Target, the methylated-DNA-(protein)-cysteine S-methyltransferase of Candidatus Koribacter versatilis: MRYATHVPKTDKNLFKEFLAQIRRIPRGKVATYGDVAYAAGYPGYARQVAWALHGGGGSVPWQRVVGSEGKILLTGEHGFEQRMRLQGEGVSFIGLRVDMKTHHFSFFGKKKPAKKKSAAKKR

Starting binder, a nanobody (VHH): QVQLQESGGGLVQPGGSLRLSCAASGSILSTYNVGWYRQAPGKQRELVAAIYTDGAANYADSVKGRFTISRDNAKNTVYLQMNSLKPEDTAVYYCTARVPGSKRSYWGQGTQVTVSS

Modelled complex:
Amino acid sequence: MRYATHVPKTDKNLFKEFLAQIRRIPRGKVATYGDVAYAAGYPGYARQVAWALHGGGGSVPWQRVVGSEGKILLTGEHGFEQRMRLQGEGVSFIGLRVDMKTHHFSFFGKKKPAKKKSAAKKR
Amino acid sequence: QVQLQESGGGLVQPGGSLRLSCAASGSILSTYNVGWYRQAPGKQRELVAAIYTDGAANYADSVKGRFTISRDNAKNTVYLQMNSLKPEDTAVYYCTARVPGSKRSYWGQGTQVTVSS
């Protein structure tokens, strides 16, 4: 059970919330899987964000979701496509990583979201 | 615009090596992201390696540690060094080039690699 008494929703509802946060990432910016999970109110659910993208990510800017420190986690053709799309948005790279100093999107400006104590805080 | 010509394919024994070349004319290849794809009969085309404009490279899991992509800007050429070849590597290999962010890809005609004893 997760530490924050937060009761996980069903996979379908959870994935909808993750995809909704991903839609908020503007062109030319990126966020991590963990950032998306945290913004949705489910800290620690980074893997579930990846699952949501795998299952239904075609309708959202999936290319804007990257691993920790800007790593492209997708391999082969999908990783190649992700980088090509990001470069087309003006995203710069340092080696195989997104330049996170320049392109990291903060869902909350300089403030971090409060941990959910209820389901009332959603985006 | 850019024309791509692959070479270096052929028949090789398992465990052998080949070096594929993708020579470009009509444009400066260093301004392109360049990929090597392969397609075996009856299978979908798959990316095996890519080299980006900044020199970073990425590989399919099936070829990591065995294949190396590199760029020689003076010769306007990208290479694929293929070591420890396996029968599963048998395919037509295609070079492709795309300007970052563009949807238009340019392709070579392909070069056959056959790994068989």

Residues are numbered sequentially along each chain, not by an antibody scheme. The site on the target is a helical stretch bearing E77, F80, E81, R83, M84 and Q87, together with loop residues G76, G95 and L96. All three of the nanobody's CDRs reach it, as does part of the framework.

None of these binders has been made or tested; the structures and binding effects are all predictions. Each trial mutates the parent, the best binder so far, and is compared with it.

## Trial 1: N58D + P100A

The first mutations are N58->D + P100->A. N58 in CDR2 has no stable contact with the target, while P100 in CDR3 rests on target Q87. The result is a large predicted gain, and this variant becomes the parent. D58 now lies against target L96, and A100 still meets Q87. The added contact may help, but the two effects cannot be separated.

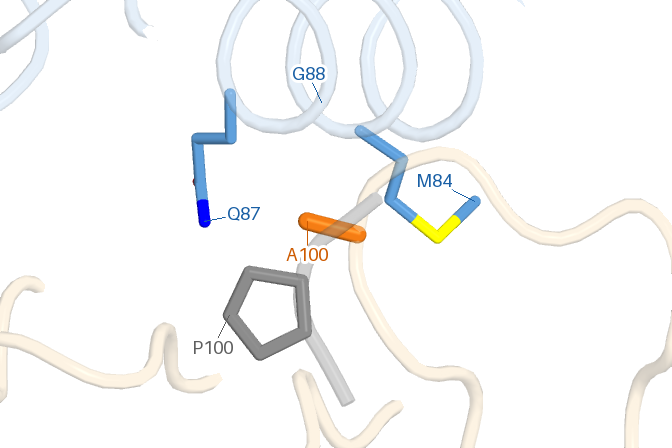
P100->A near M84, Q87 and G88, with the old side chain gray, the new one orange and target residues blue. Throughout, dashed lines are the polar contacts of just the one model drawn; the text counts only contacts that most of the models share.

## Trial 2: N33R

N33->R replaces a CDR1 residue that lies against target F80 and M84. The mutation is predicted to impair binding severely. No reliable bound structure emerges; a long, charged side chain probably fits poorly against this nonpolar pair.

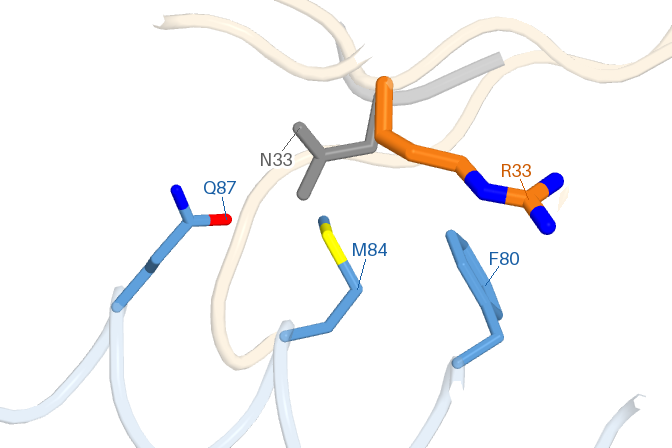
N33->R with target F80, M84 and Q87.

## Trial 3: D58E + G101D

In D58->E + G101->D, the aspartate contacts target L96, and the CDR3 glycine makes a backbone-to-backbone hydrogen bond with target M84. The variant badly underperforms in silico. E58 only grazes target G79, F80 and L96, and D101 merely brushes G88. Losing the backbone bond is a plausible cause, though either mutation could contribute.

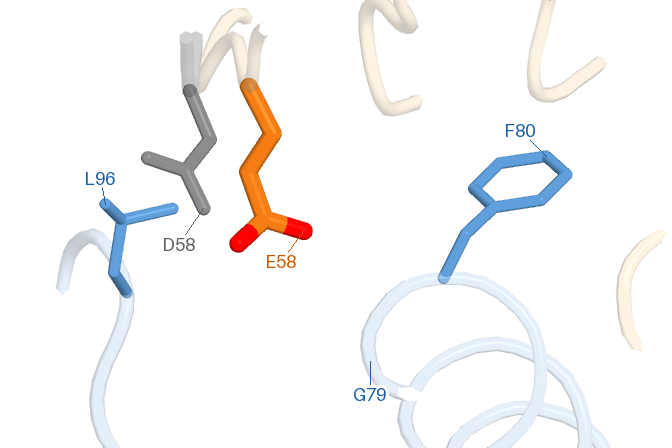
D58->E with target G79, F80 and L96.

## Trial 4: D54E + A100V

D54->E + A100->V alters a CDR2 salt bridge to target R83 and the contact with target Q87. A large predicted loss follows. E54 keeps the bridge and adds a hydrogen bond to Q87, and V100 still touches Q87, but binder G101 loses its backbone bond. The branched valine may displace its neighbour.

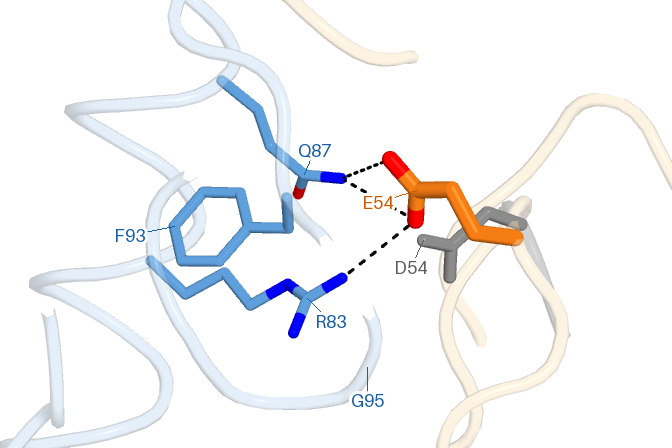
D54->E with target R83, Q87, F93 and G95.

## Trial 5: D54N + A100E

D54->N + A100->E changes the same partners of target R83 and Q87. This pair is predicted to impair binding greatly. N54 hydrogen-bonds to R83 and the target G95 backbone, E100 hydrogen-bonds to Q87, and binder A56 reaches target L96. These additions apparently cannot make up for the missing salt bridge and G101 backbone bond.

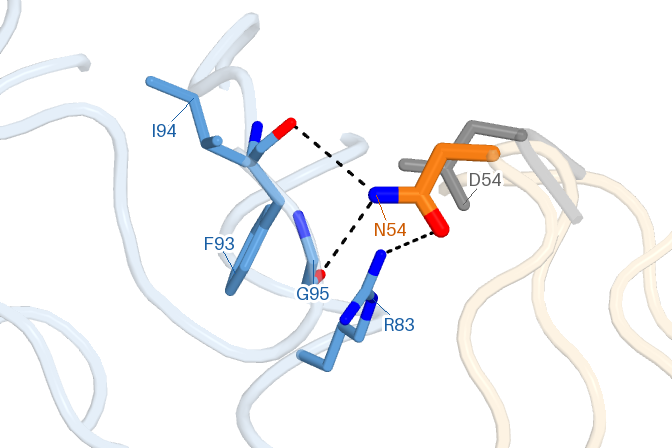
D54->N with target R83, F93, I94 and G95.

## Trial 6: A56S

A56->S adds a hydroxyl to the CDR2 methyl group that sits on target G95. The predicted loss is large. S56 still touches G95, so the contacts offer no explanation. Burying a polar group without a partner may be the cost.

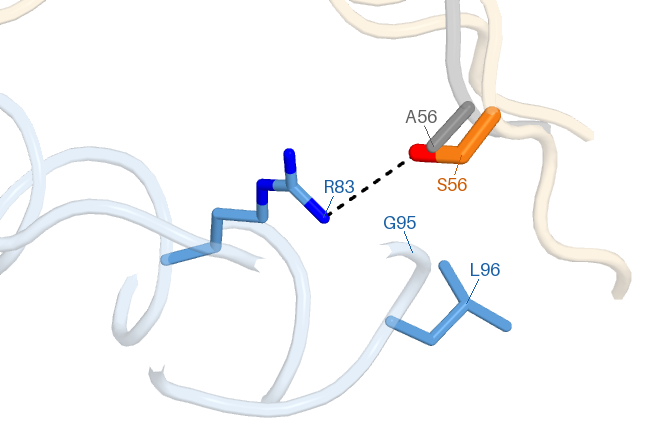
A56->S with target R83, G95 and L96.

## Trial 7: A56N + G101A

A56->N + G101->A enlarges the residue on target G95 and the glycine bonded to the target M84 backbone. In silico, the variant underperforms by a wide margin. N56 stays on G95, but A101 loses the bond and scarcely reaches target G88. The turn may need glycine's flexibility, although the polar N56 could also be responsible.

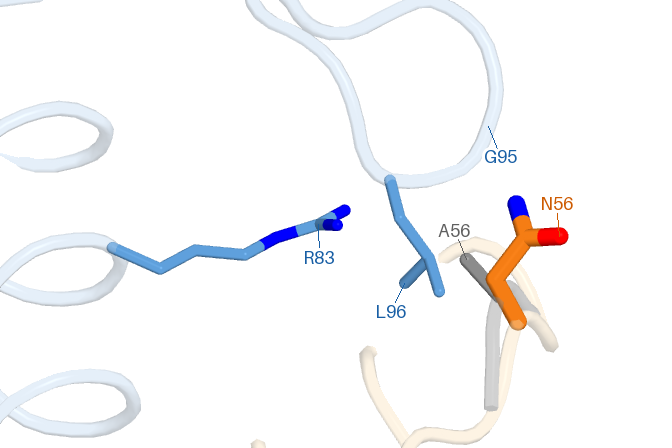
A56->N with target R83, G95 and L96.

## Trial 8: A50P

A50->P changes a residue at the start of CDR2 that contacts target F80. It is predicted to improve binding and is carried into the parent. P50 keeps that contact. Its ring may present more nonpolar surface to the phenyl group while restraining the backbone.

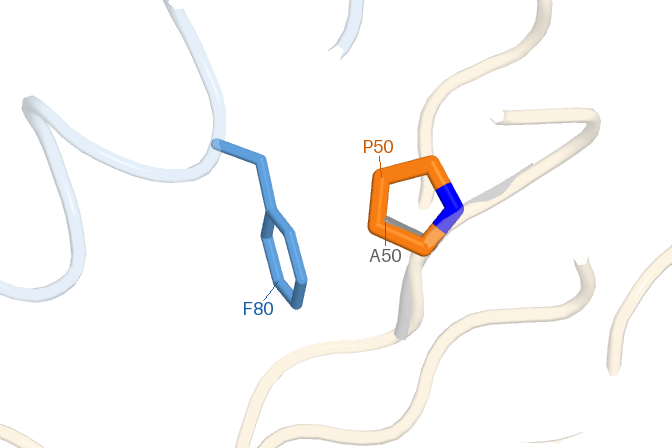
A50->P with target F80.

## Trial 9: Y52M + A100L

Next comes Y52->M + A100->L. Y52 in CDR2 spans target F80, R83 and L96, and A100 touches target Q87. Together they bring a large predicted loss, with no dependable model of the complex. Flexible methionine may be a poor substitute for a flat ring, and leucine may crowd CDR3.

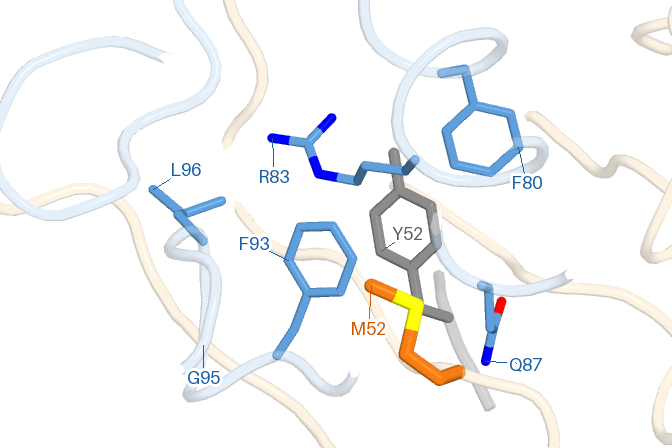
Y52->M with target F80, R83, Q87, F93, G95 and L96.

## Trial 10: P50T + Y52E

P50->T + Y52->E replaces two residues on target F80, the tyrosine also touching R83 and L96. Binding is predicted to suffer severely, and the binder cannot be placed with confidence. Glutamate could in principle pair with R83, but removing both rings probably leaves F80 poorly covered.

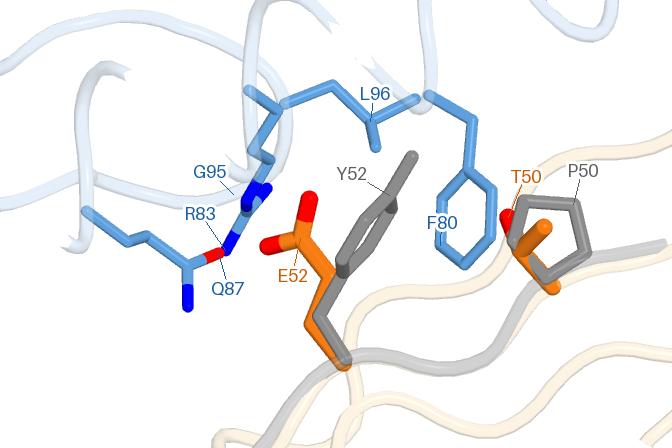
Y52->E and P50->T, laid onto the earlier design's pose, with target F80, R83, Q87, G95 and L96.

## Trial 11: N33Q + Y52W

In this parent, N33 touches target F80 and M84 and hydrogen-bonds to Q87, while Y52 contacts F80, R83 and L96. N33->Q + Y52->W preserves each residue's general chemistry. The variant falls far below the parent in silico, without a trustworthy bound structure. Both replacements are larger, so crowding around F80 is a reasonable guess.

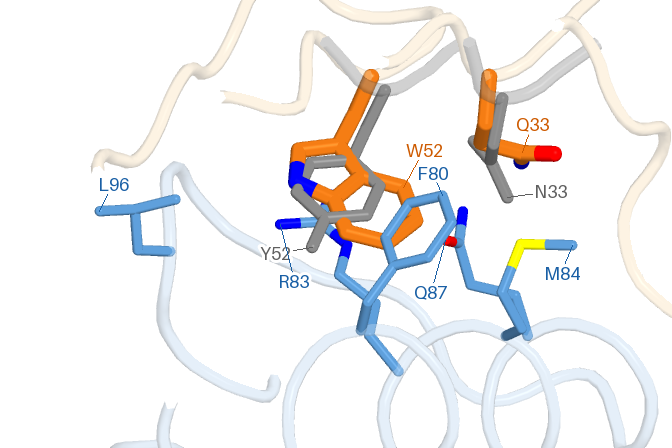
Y52->W and N33->Q with target F80, R83, M84, Q87 and L96.

## Trial 12: D58E

D58->E, now on its own, lengthens the acid beside target L96. This gives a predicted loss. E58 still touches L96, but binder N33 leaves target F80, and framework L47 leaves target G76. The extra methylene seems to shift how the binder sits.

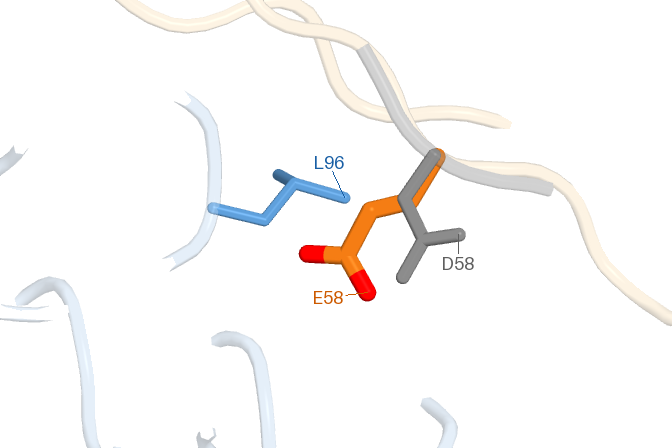
D58->E with target L96.

## Trial 13: R98W

R98 in CDR3 forms a salt bridge with target E81 and lies along M84. The mutation R98->W is predicted to impair binding drastically. No convincing complex is modelled. Tryptophan cannot supply the charge, and its rigid bulk may not fit.

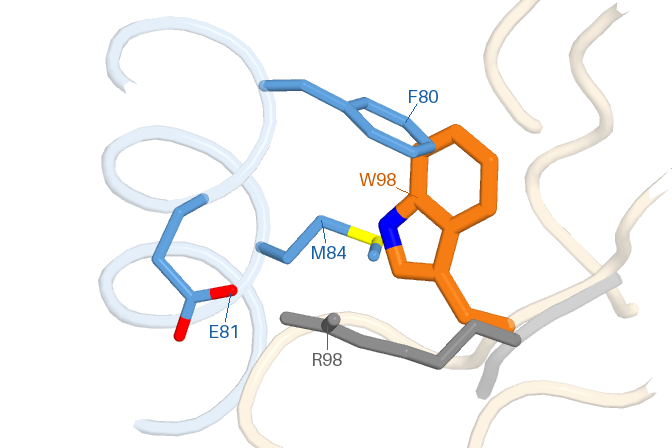
R98->W, laid onto the earlier design's pose, with target F80, E81 and M84.

## Trial 14: R98Y

R98->Y puts a smaller aromatic in place of the partner of target E81 and M84. It underperforms the parent in silico. Y98 contacts target F80 and M84, but the salt bridge is gone, and binder K103 approaches the like-charged target R85. The N33–M84, A100–Q87 and G101–M84 contacts with the target also disappear, suggesting that arginine helps position the loops.

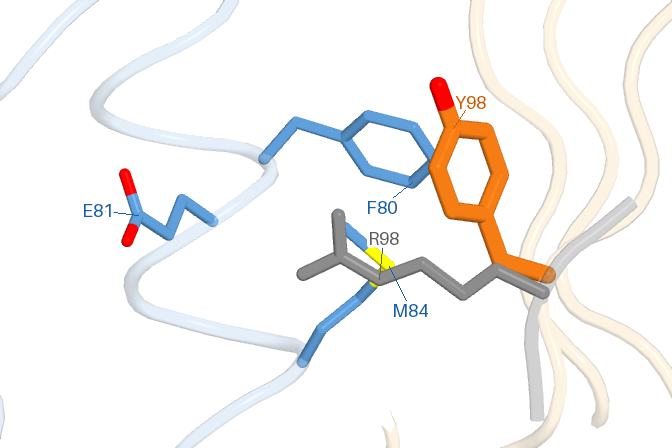
R98->Y with target F80, E81 and M84.

## Trial 15: N33G + A57Q

N33->G + A57->Q removes the side chain on target F80, M84 and Q87 and extends a CDR2 residue that just brushes target L96. Predicted binding is essentially unchanged, and the parent stays. G33 only skims F80 and M84, and Q57 remains marginal. Binder Y52 now reaches M84 and binder T53 hydrogen-bonds to Q87, perhaps taking over the asparagine's roles.

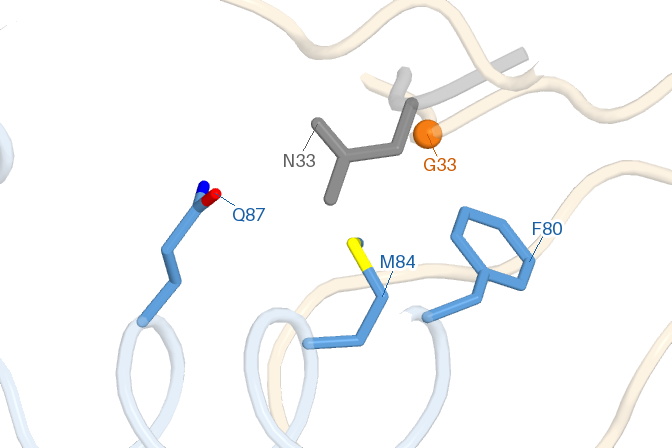
N33->G with target F80, M84 and Q87.

## Trial 16: N33M

N33->M makes the residue facing target F80, M84 and Q87 nonpolar. The outcome is a predicted loss. M33 touches all three but gives up the Q87 hydrogen bond. Framework R45 loses its salt bridge with target E77, L47 leaves target G76 and E77, and binder K103 nears target R85. Since glycine was tolerated in trial 15, excess length seems a likelier cause than the lost hydrogen bond.

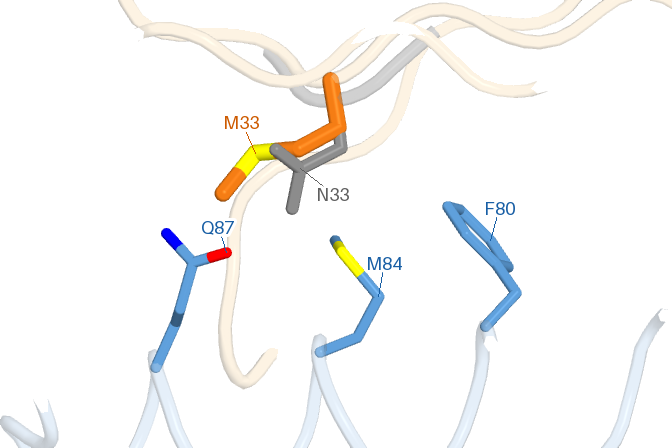
N33->M with target F80, M84 and Q87.

## Trial 17: A100Q

A100->Q places a longer, polar side chain at the contact with target Q87. It is predicted to impair binding. Q100 keeps the contact, but binder G101 loses its backbone bond and R45 its bridge to target E77. The same backbone bond vanished in the valine and glutamate variants, so projecting side chains here may disturb the turn.

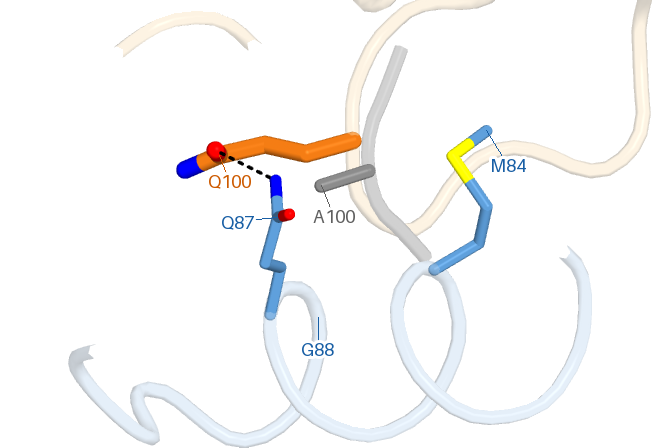
A100->Q with target M84, Q87 and G88.

## Trial 18: A56Q

With A56->Q, the residue on target G95 becomes a long amide. The variant underperforms in silico. Q56 touches both G95 and L96, while binder Y52 loses its hold on L96. Serine alone cost more, so polarity may matter more than size here.

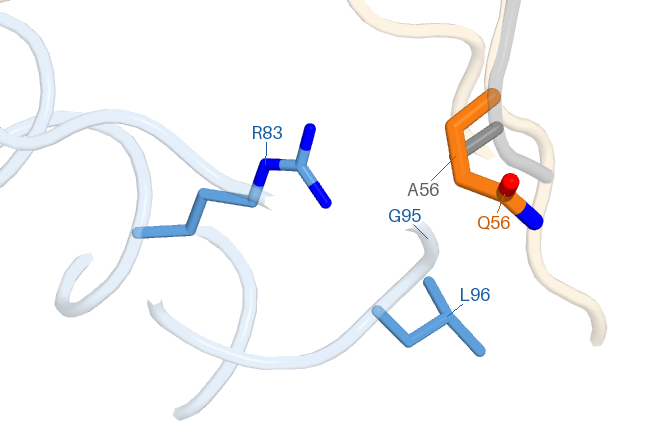
A56->Q with target R83, G95 and L96.

## Trial 19: A100P + R104P

A100->P + R104->P restores the original residue against target Q87 and replaces a CDR3 arginine with no stable target contact. The pair outperforms the parent in silico and is kept. P100 rests on Q87, P104 makes no lasting contact, and binder T53 gains a hydrogen bond to Q87. The prolines may stiffen CDR3 in a suitable shape, but neither can be credited alone.

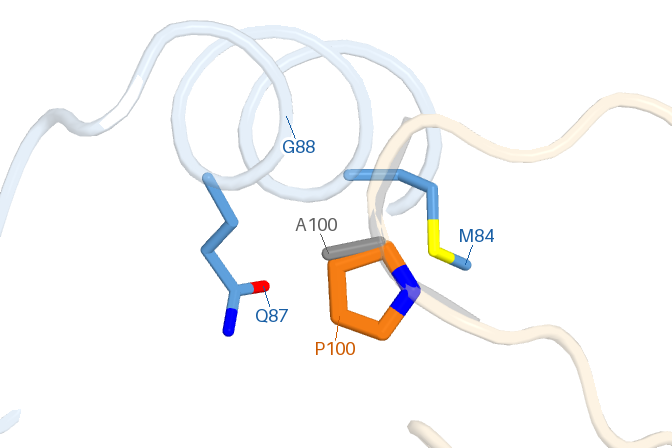
A100->P with target M84, Q87 and G88.

## What the target wants

The best design overall comes from trial 19: QVQLQESGGGLVQPGGSLRLSCAASGSILSTYNVGWYRQAPGKQRELVAPIYTDGAADYADSVKGRFTISRDNAKNTVYLQMNSLKPEDTAVYYCTARVPGSKPSYWGQGTQVTVSS

It differs from the start by A50->P + N58->D + R104->P, with a large predicted gain and a confidently modelled interface.

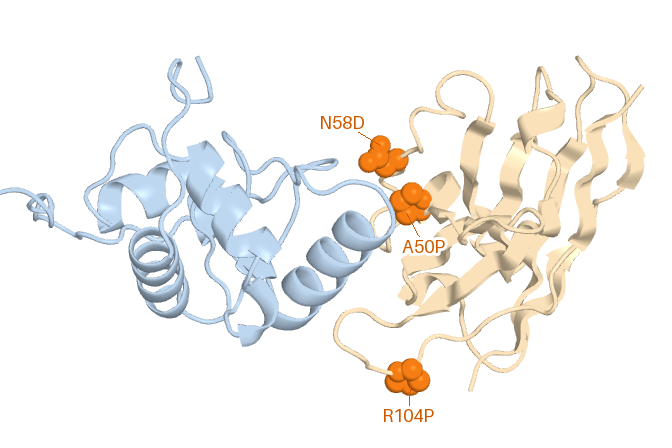
The final complex, with the target pale blue, the binder pale orange and side chains that differ from the start as orange spheres.

The predictions favor a close, largely nonpolar fit around target F80, supplied by binder Y37, L47, P50 and Y52, with a short residue such as asparagine at 33. Every variant replacing Y52 fares much worse, though each carries a second mutation. Around this core, binder R45, R98 and D54 pair with target E77, E81 and R83, so complementary charges are worth keeping.

At the target's loop, the predictions favor binder A56 against G95 and aspartate over glutamate at 58, beside L96. In CDR3 they favor compact proline or alanine at 100, followed by G101 with its backbone bond to target M84. They disfavor long side chains at 33 and 100, polar ones at 56, aromatics at 98, and new contacts gained at the expense of that backbone bond or the salt bridges.